# Sequence variants of a minibinder against a Streptomonospora Asp23/Gls24 protein

The target was an Asp23/Gls24 family envelope stress response protein from Streptomonospora. Its binding site comprised an exposed β-strand edge, an adjacent helix and the loops around them.

Target sequence: MRVPRQRAEPAPAEERGRTDIGEDVVAGIAARAACEVSGVAGLTGGVGPGRSRRRVRVRARITGNGDTATLRLRLAVAYPRSVLEVSRRVRAHTAERVAYMTGMSVRRVDIEVAELVRGGRTE

Starting minibinder, 89 residues: QVLTIRFALDKKSSPEELKEMKRLINRAMDLLFEKNAKEEGIESPEELKKDVEIIFELEDDGESEEESYRRRKRLIRDLRRIVRFLENQ

The two are predicted to dock like this:
Amino acid sequence: MRVPRQRAEPAPAEERGRTDIGEDVVAGIAARAACEVSGVAGLTGGVGPGRSRRRVRVRARITGNGDTATLRLRLAVAYPRSVLEVSRRVRAHTAERVAYMTGMSVRRVDIEVAELVRGGRTE
Amino acid sequence: QVLTIRFALDKKSSPEELKEMKRLINRAMDLLFEKNAKEEGIESPEELKKDVEIIFELEDDGESEEESYRRRKRLIRDLRRIVRFLENQ
């Protein structure tokens, strides 16, 4: 009868804890980073005065044995800001922040521009 | 890193409305690629396009047909204004 090894070694829990970063954690990092980019606006509807000044929704997928991430973001872009420029800055900044905080490489950033909102002229 | 930009279009749109919305969005994006390439000193907008993908998706907005129609008309109007603005830069 073979003995399941997972019950015999609690010591790896500490190593697993250091490297066991959940998708929700990665998504939270990316959401905060996206909100730091100029031109990213909050989504309308159902948004209260929550913790974030801008509400970006993010999902993350972790692959490559925990070293690679794919991000999907849903956000609004403030008109007349360039959707392309904002999207490229979001990609770069979220990827940089995720890599810095988790060590993961971001392979793909999918941005859904859910809304174009007027924002830049009135500041 | 690959960047995908998704534009959600109303599933209730007529073929004519879809064609016009896609035309306007594609035109606006082409103008933005040209502007960004020039600002970055890049010889061709095609270099920027290599790692950027634009996708249109059909989504149900959950509104009545009448309200969805009004939203599509506002979107087309706003997109026309955006394109005109970009063309005059």
């Amino acid at each position: 009868m073979r003995v399941p090894r997972q019950r015999a070694e609690p010591a790896p829990a500490e190593e697993r804890g250091r490297t066991d970063i959940g998708e929700d954690v990665v998504a939270g990092i990316a959401a905060r980073a996206a909100c730091e980019v100029s031109g990213v606006a909050g989504l309308t509807g159902g948004v209260g005065p929550g913790r974030s000044r801008r509400r970006v929704r993010v999902r993350a997928r972790i692959t490559g044995n925990g070293d690679t991430a794919t991000l999907r973001l849903r956000l609004a872009v403030a008109y007349p800001r360039s959707v392309l420029e904002v999207s490229r800055r979001v990609r770069a900044h979220t990827a940089e922040r995720v890599a810095y905080m988790t060590g993961m490489s971001v392979r793909r950033v999918d941005i859904e521009v859910a809304e174009l909102v007027r924002g830049g002229r009135t500041e | 890193q690959v960047l995908t930009i998704r534009f959600a279009l109303d599933k209730k749109s007529s073929p004519e409305e879809l064609k016009e919305m896609k035309r306007l969005i594609n035109r606006a994006m082409d103008l933005l690629f040209e502007k960004n390439a020039k600002e970055e000193g890049i010889e061709s907008p095609e270099e920027l396009k290599k790692d950027v993908e634009i996708i249109f998706e059909l989504e149900d907005d959950g509104e009545s047909e009448e309200e969805s129609y009004r939203r599509r008309k506002r979107l087309i109007r706003d997109l026309r204004r955006i394109v005109r603005f970009l063309e005059n830069q």

All structures were predicted, and the effect of each sequence change was inferred by computation rather than measured. Each mutant was made from, and compared with, the best design up to that point, called the template.

## 1. L3Y + F85Y

Predicted binding was much weaker with L3Y + F85Y. In the template, Leu3 on the binder's first strand lay against target Ser87, Arg88, Arg91 and Ile111, while Phe85 in its third helix had no stable contact. The mutant could not be placed reliably on the target. Tyrosine may have been too bulky at position 3, although the two effects were not separated.

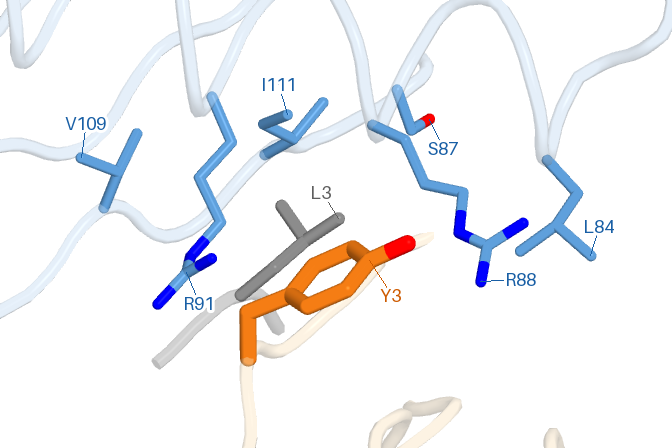
L3Y near target Ser87, Arg88, Arg91 and Ile111, with the old side chain in gray, the new one in orange and target residues in blue. Each close-up shows one of several predicted models, with close polar atoms joined by dashes; a bond that most other predictions lack is treated as absent in the text.

## 2. R6W + F33L

R6W + F33L was predicted to weaken binding greatly. Binder Arg6 had formed a salt bridge with target Asp110 and backbone hydrogen bonds with Ile111 and Val113. Phe33, in the binder's first helix, had rested on target Leu84. No dependable complex emerged for the mutant, which could reflect the missing charge, the smaller hydrophobic side chain or both.

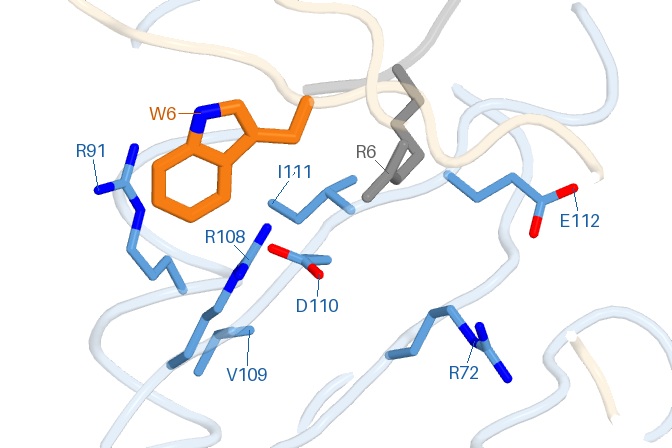
R6W beside target Arg72, Asp110, Ile111 and Glu112.

## 3. V2E + N36M

Computed binding went up with V2E + N36M, which became the template. Binder Glu2 kept valine's backbone hydrogen bonds to target Arg107 and Val109 and its contact with Arg108. In the first helix, binder Asn36 had touched only target Leu84, whereas Met36 also reached Glu85 and Arg88. Broader packing by methionine and a negative charge near arginines were both plausible contributors.

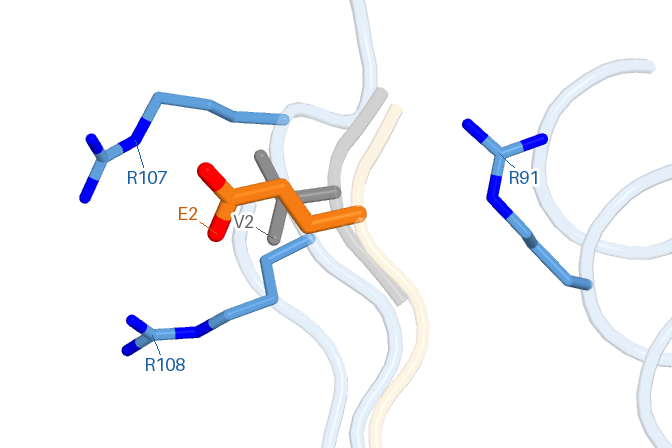
V2E with target Arg91, Arg107 and Arg108.

## 4. K35W

The single substitution K35W made predicted binding much weaker. Lys35, in the binder's first helix, had no stable target partner, whereas tryptophan lay against target Arg81. Elsewhere, the binder's own Arg81 approached the like-charged target Arg118, and target Asp110 gained a hydrogen bond from binder Thr4 but lost packing with Arg6. The added aromatic contact brought no net benefit, and these small shifts did not clearly explain so large a loss.

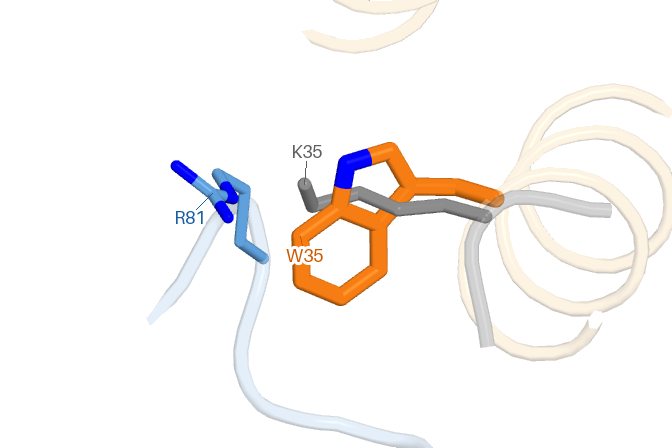
K35W next to target Arg81.

## 5. L3I + E63Y

With L3I + E63Y, computed binding went down. Binder Ile3 still met target Ser87, Arg88 and Arg91 but no longer reached Ile111. Position 63, in a binder loop, made no lasting contact before or after. Isoleucine branches closer to the backbone than leucine and may have filled the space less well, though an effect of the loop substitution could not be excluded.

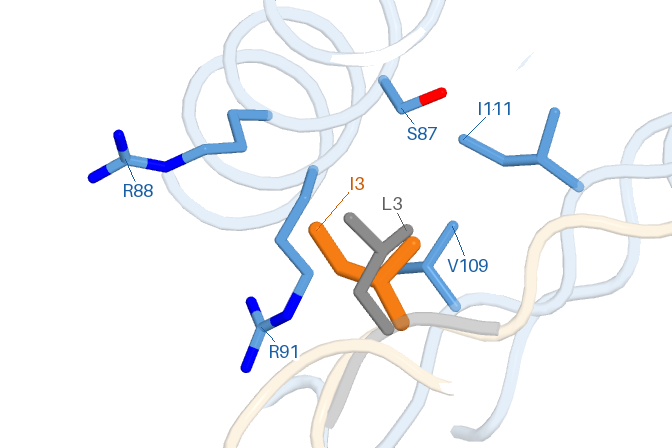
L3I among target Ser87, Arg88, Arg91, Val109 and Ile111.

## 6. L3F + R81E

Predicted binding was far weaker for L3F + R81E. Binder Phe3 retained target Arg88 and Arg91 but lost Ser87 and Ile111, and neighbouring Glu2 lost its backbone hydrogen bond to target Val109. In the third helix, binder Glu81 formed a salt bridge with target Arg118, where arginine had held no stable contact. The ring at position 3 may have disturbed strand pairing by more than the new bridge could repay.

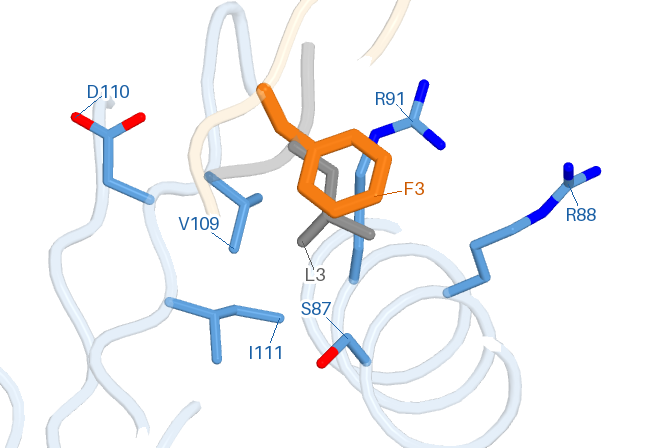
L3F with target Ser87, Arg88, Arg91, Val109 and Ile111.

## 7. L48H + E63G

L48H + E63G was predicted to weaken binding. Position 48, in the binder's second helix, only grazed target Arg88 as either leucine or histidine, and loop position 63 stayed out of the interface. The contacts did not explain the result. A more polar helix residue or a more flexible loop might have affected the binder's own fold.

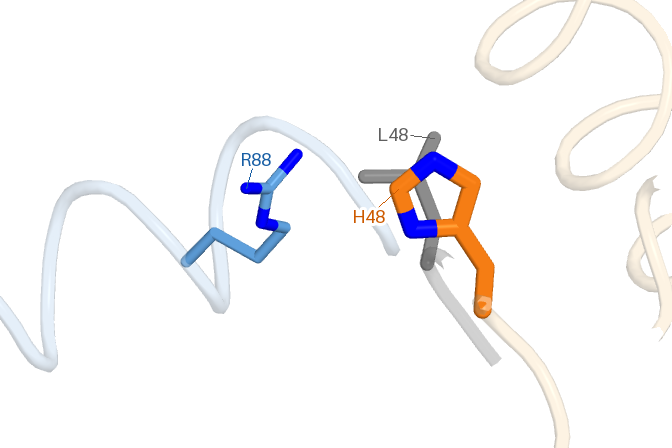
L48H near target Arg88.

## 8. F7M

Computed binding went down sharply with F7M alone. Phe7, on the binder's first strand, had packed against target Val83 and Val113. Methionine kept both and added Leu116, but binder Ile82 lost its contact with target Tyr79, and binder Arg6 no longer packed against target Asp110. A rigid aromatic ring probably filled this hydrophobic patch better than a flexible chain, even one touching more residues.

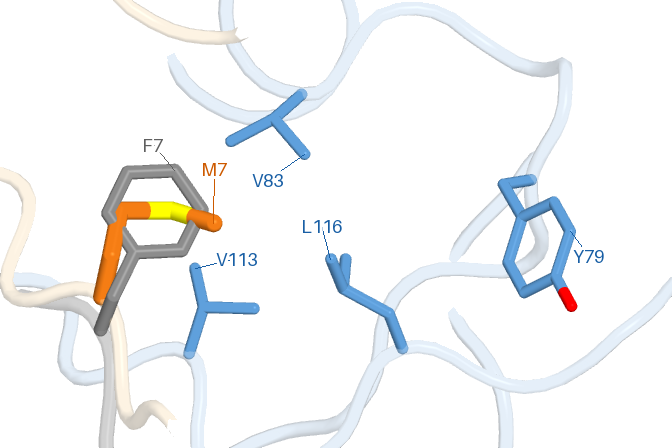
F7M among target Tyr79, Val83, Val113 and Leu116.

## 9. K35I + E40D

The K35I + E40D mutant had much weaker predicted binding. Glu40, in the binder's first helix, had formed a salt bridge with target Arg88, which the shorter aspartate scarcely reached. Binder Ile35, like lysine, had no stable contact, and a bridge between binder Asp78 and target Arg118 also disappeared. The lost bridges offered one explanation, but replacing Lys35 had been costly on its own in mutant 4 and may have mattered here too.

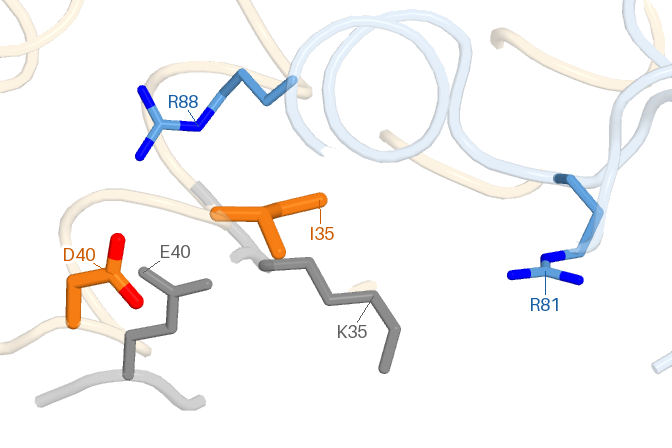
E40D and K35I with target Arg81 and Arg88.

## 10. D61F

D61F was predicted to strengthen binding and was carried forward. Asp61, in a binder loop, had no lasting target contact, and phenylalanine only brushed target Arg74 and Ala114. Binder Arg81 also moved near the like-charged target Arg118. A nonpolar residue may have suited this rim of the interface, but such marginal contacts left the gain largely unexplained.

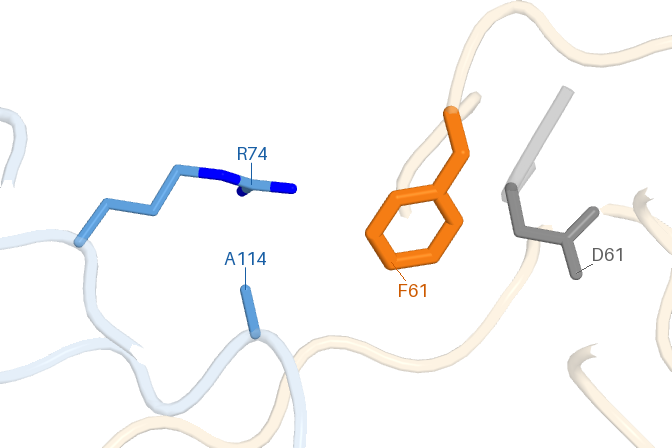
D61F beside target Arg74 and Ala114.

## 11. I5D + E59Y

I5D + E59Y sent computed binding down steeply. Ile5, on the binder's first strand, had rested against target Ser87. Glu59, on its second strand, had formed a salt bridge with target Arg74 while lying near Glu112. The mutant's position on the target was uncertain. Aspartate is charged and a poor strand former, so it may have disrupted the pairing strand, although its effect was not isolated.

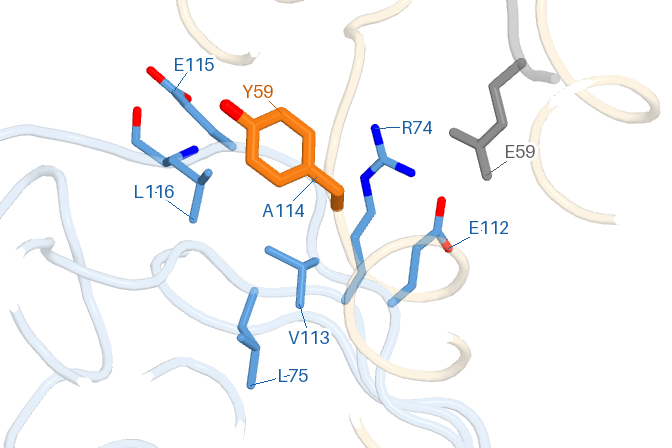
E59Y, laid onto the template's pose, near target Arg74, Glu112 and Ala114.

## 12. T4Y

Predicted binding was essentially unchanged by T4Y. On the binder's first strand, tyrosine preserved threonine's backbone hydrogen bonds to target Val109 and Ile111 and its packing against Asp110, while adding contact with Arg108. The position appeared to act mainly through its backbone, leaving room for a larger side chain. The template kept Thr4.

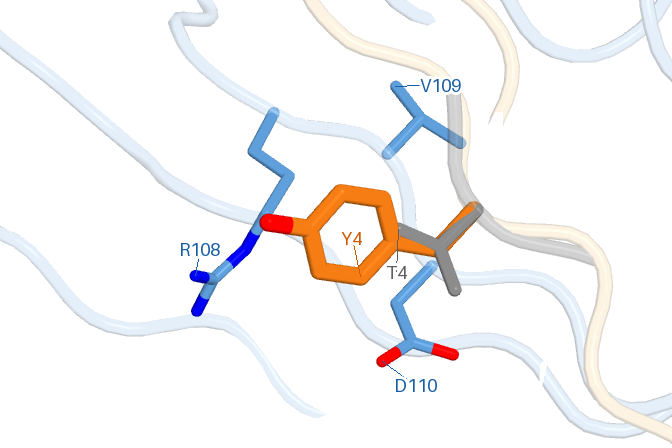
T4Y alongside target Arg108, Val109 and Asp110.

## 13. E59K + D78Y

E59K + D78Y left computed binding about level and was not retained. Binder Glu59 had bridged to target Arg74 and sat near the like-charged Glu112. Lysine reversed this arrangement, so one attraction and one repulsion plausibly replaced another such pair. In the third helix, binder Asp78 had packed against target Tyr79 and hydrogen-bonded to it, whereas Tyr78 found no stable partner.

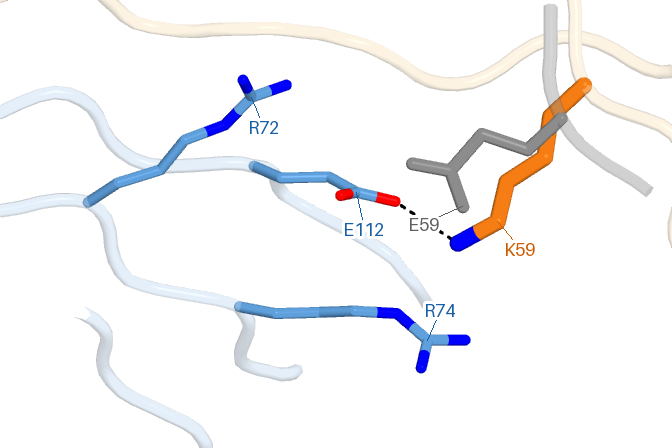
E59K with target Arg72, Arg74 and Glu112.

## 14. D78W

Predicted binding was weaker with D78W. Binder Trp78 exchanged aspartate's contacts with target Tyr79 for packing against Leu116. Binder Ile82 and Phe85 gained contacts with target Pro80 and Arg81, respectively, while binder Leu32 lost target Ser82. Since mutant 13 had given up the Tyr79 hydrogen bond without net cost, a shift of the helices around the bulky indole seemed the likelier cause.

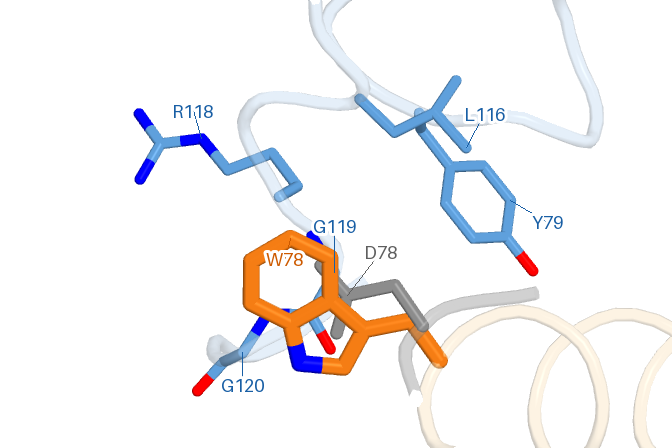
D78W near target Tyr79, Leu116 and Arg118.

## 15. L3V + M36D

L3V + M36D was predicted to weaken binding severely. Binder Leu3 had spanned the target's helix and strand, and Met36 had covered target Leu84, Glu85 and Arg88. The mutant yielded no trustworthy bound arrangement. Valine may have been too short to replace leucine, and aspartate would have put a negative charge beside target Leu84 and Glu85. Either could have caused the loss.

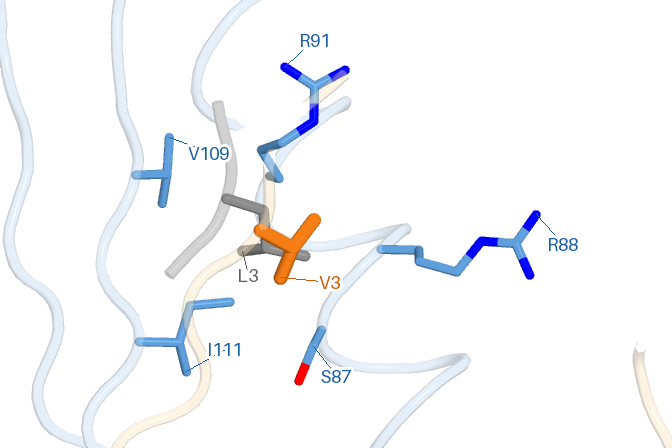
L3V among target Ser87, Arg88, Arg91, Val109 and Ile111.

## 16. A8P + A28M

Computed binding went up greatly with A8P + A28M, and this mutant became the template. Ala8, on the binder's first strand, had touched target Glu112 and made a backbone hydrogen bond with Val113. Proline, which has no amide hydrogen, instead packed against Val113 and Ala114.

In the first helix, binder Met28 reached target Val83, where alanine had made no stable contact, and binder Leu32 also gained Val83. Fuller burial of that valine and a stiffer strand were both reasonable explanations, but neither substitution was tested alone.

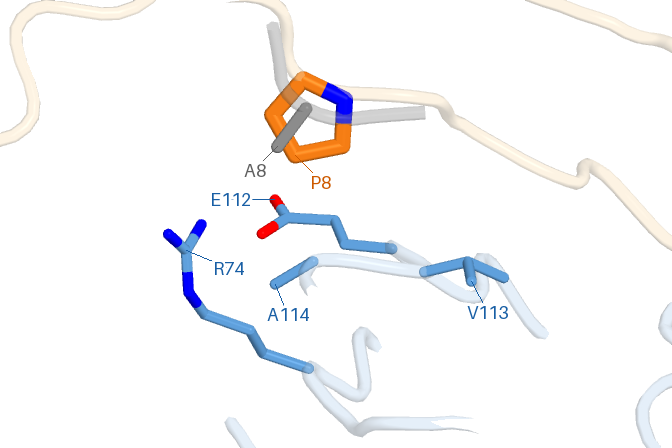
A8P beside target Arg74, Glu112, Val113 and Ala114.

## 17. R71E + D78A

R71E + D78A made little difference to predicted binding, and the template stood. Arg71, in the binder's third helix, had only skimmed target Ala114 and Glu115, and glutamate made no lasting contact. Binder Ala78 still lay against target Tyr79 without the hydrogen bond, again suggesting that this bond was dispensable. Elsewhere, binder Glu2 gained a salt bridge with target Arg108, while binder Thr4 lost a hydrogen bond to target Asp110.

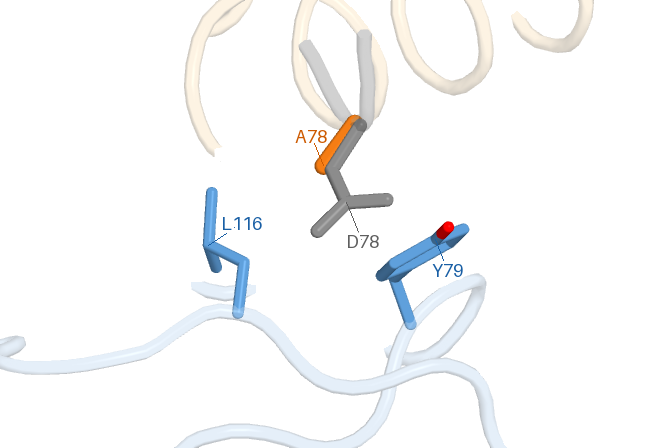
D78A with target Tyr79 and Leu116.

## 18. L3D + L32F

For L3D + L32F, computed binding went down. Binder Asp3 formed a salt bridge with target Arg91 but gave up leucine's contacts with Ser87, Arg88 and Ile111. Binder Glu2 and Thr4 both lost their backbone hydrogen bonds to target Val109. In the first helix, binder Phe32 kept target Ser82, Val83 and Leu84 and added Arg81. Loosened strand pairing probably outweighed the new contacts, although Phe32 may have shared in the loss.

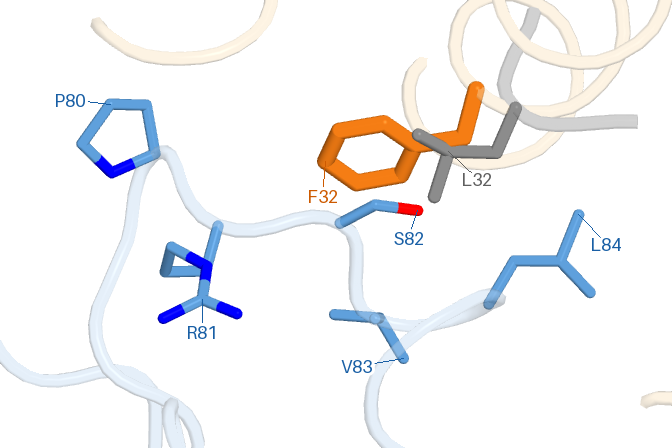
L32F next to target Pro80, Arg81, Ser82, Val83 and Leu84.

## The best design and what the target favored

Mutant 16 was the best design, carrying V2E + A8P + A28M + N36M + D61F. Its predicted binding was much stronger than that of the starting design, and its interface was modelled with confidence.

Final sequence: QELTIRFPLDKKSSPEELKEMKRLINRMMDLLFEKMAKEEGIESPEELKKDVEIIFELEDFGESEEESYRRRKRLIRDLRRIVRFLENQ

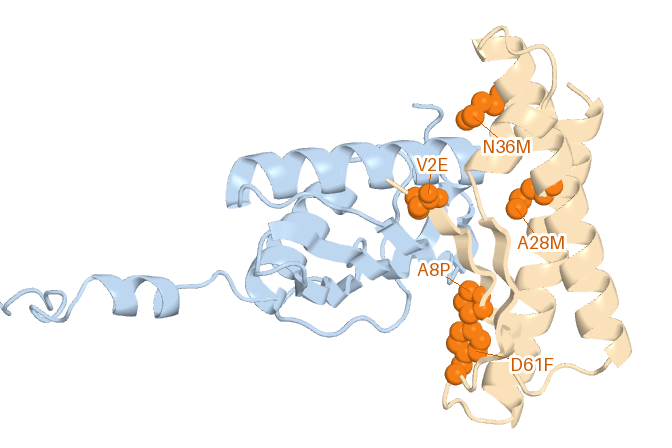
The whole final complex, with the target in pale blue, the binder in pale orange and side chains that differ from the start as orange spheres.

The predictions favored a binder strand paired, through the backbone of positions 2, 4 and 6, with the target from Arg107 to Val113. Along it, they preferred leucine at position 3, reaching target Ile111, and phenylalanine at position 7, against target Val83 and Val113. Every mutant that replaced binder Leu3, Ile5 or the salt-bridging Arg6 had weaker predicted binding, although each carried a second substitution.

The predictions also favored a hydrophobic face on the binder's first helix, with Met28, Met29, Leu32, Phe33 and Met36 covering target Val83 and Leu84, and an acid at position 40 long enough to reach target Arg88. Binder Glu2 with Met36, and Pro8 with Met28, were supported only as pairs. Phe61 helped on its own, despite having no firm contact in the final complex.

Binder positions 4, 59, 71 and 78 tolerated some change. The predictions argued against tryptophan at 35 or 78, methionine at 7 and, less directly, aspartate at 3, 5 or 36. New salt bridges or extra packing did not raise computed binding when backbone pairing with target Val109 was lost.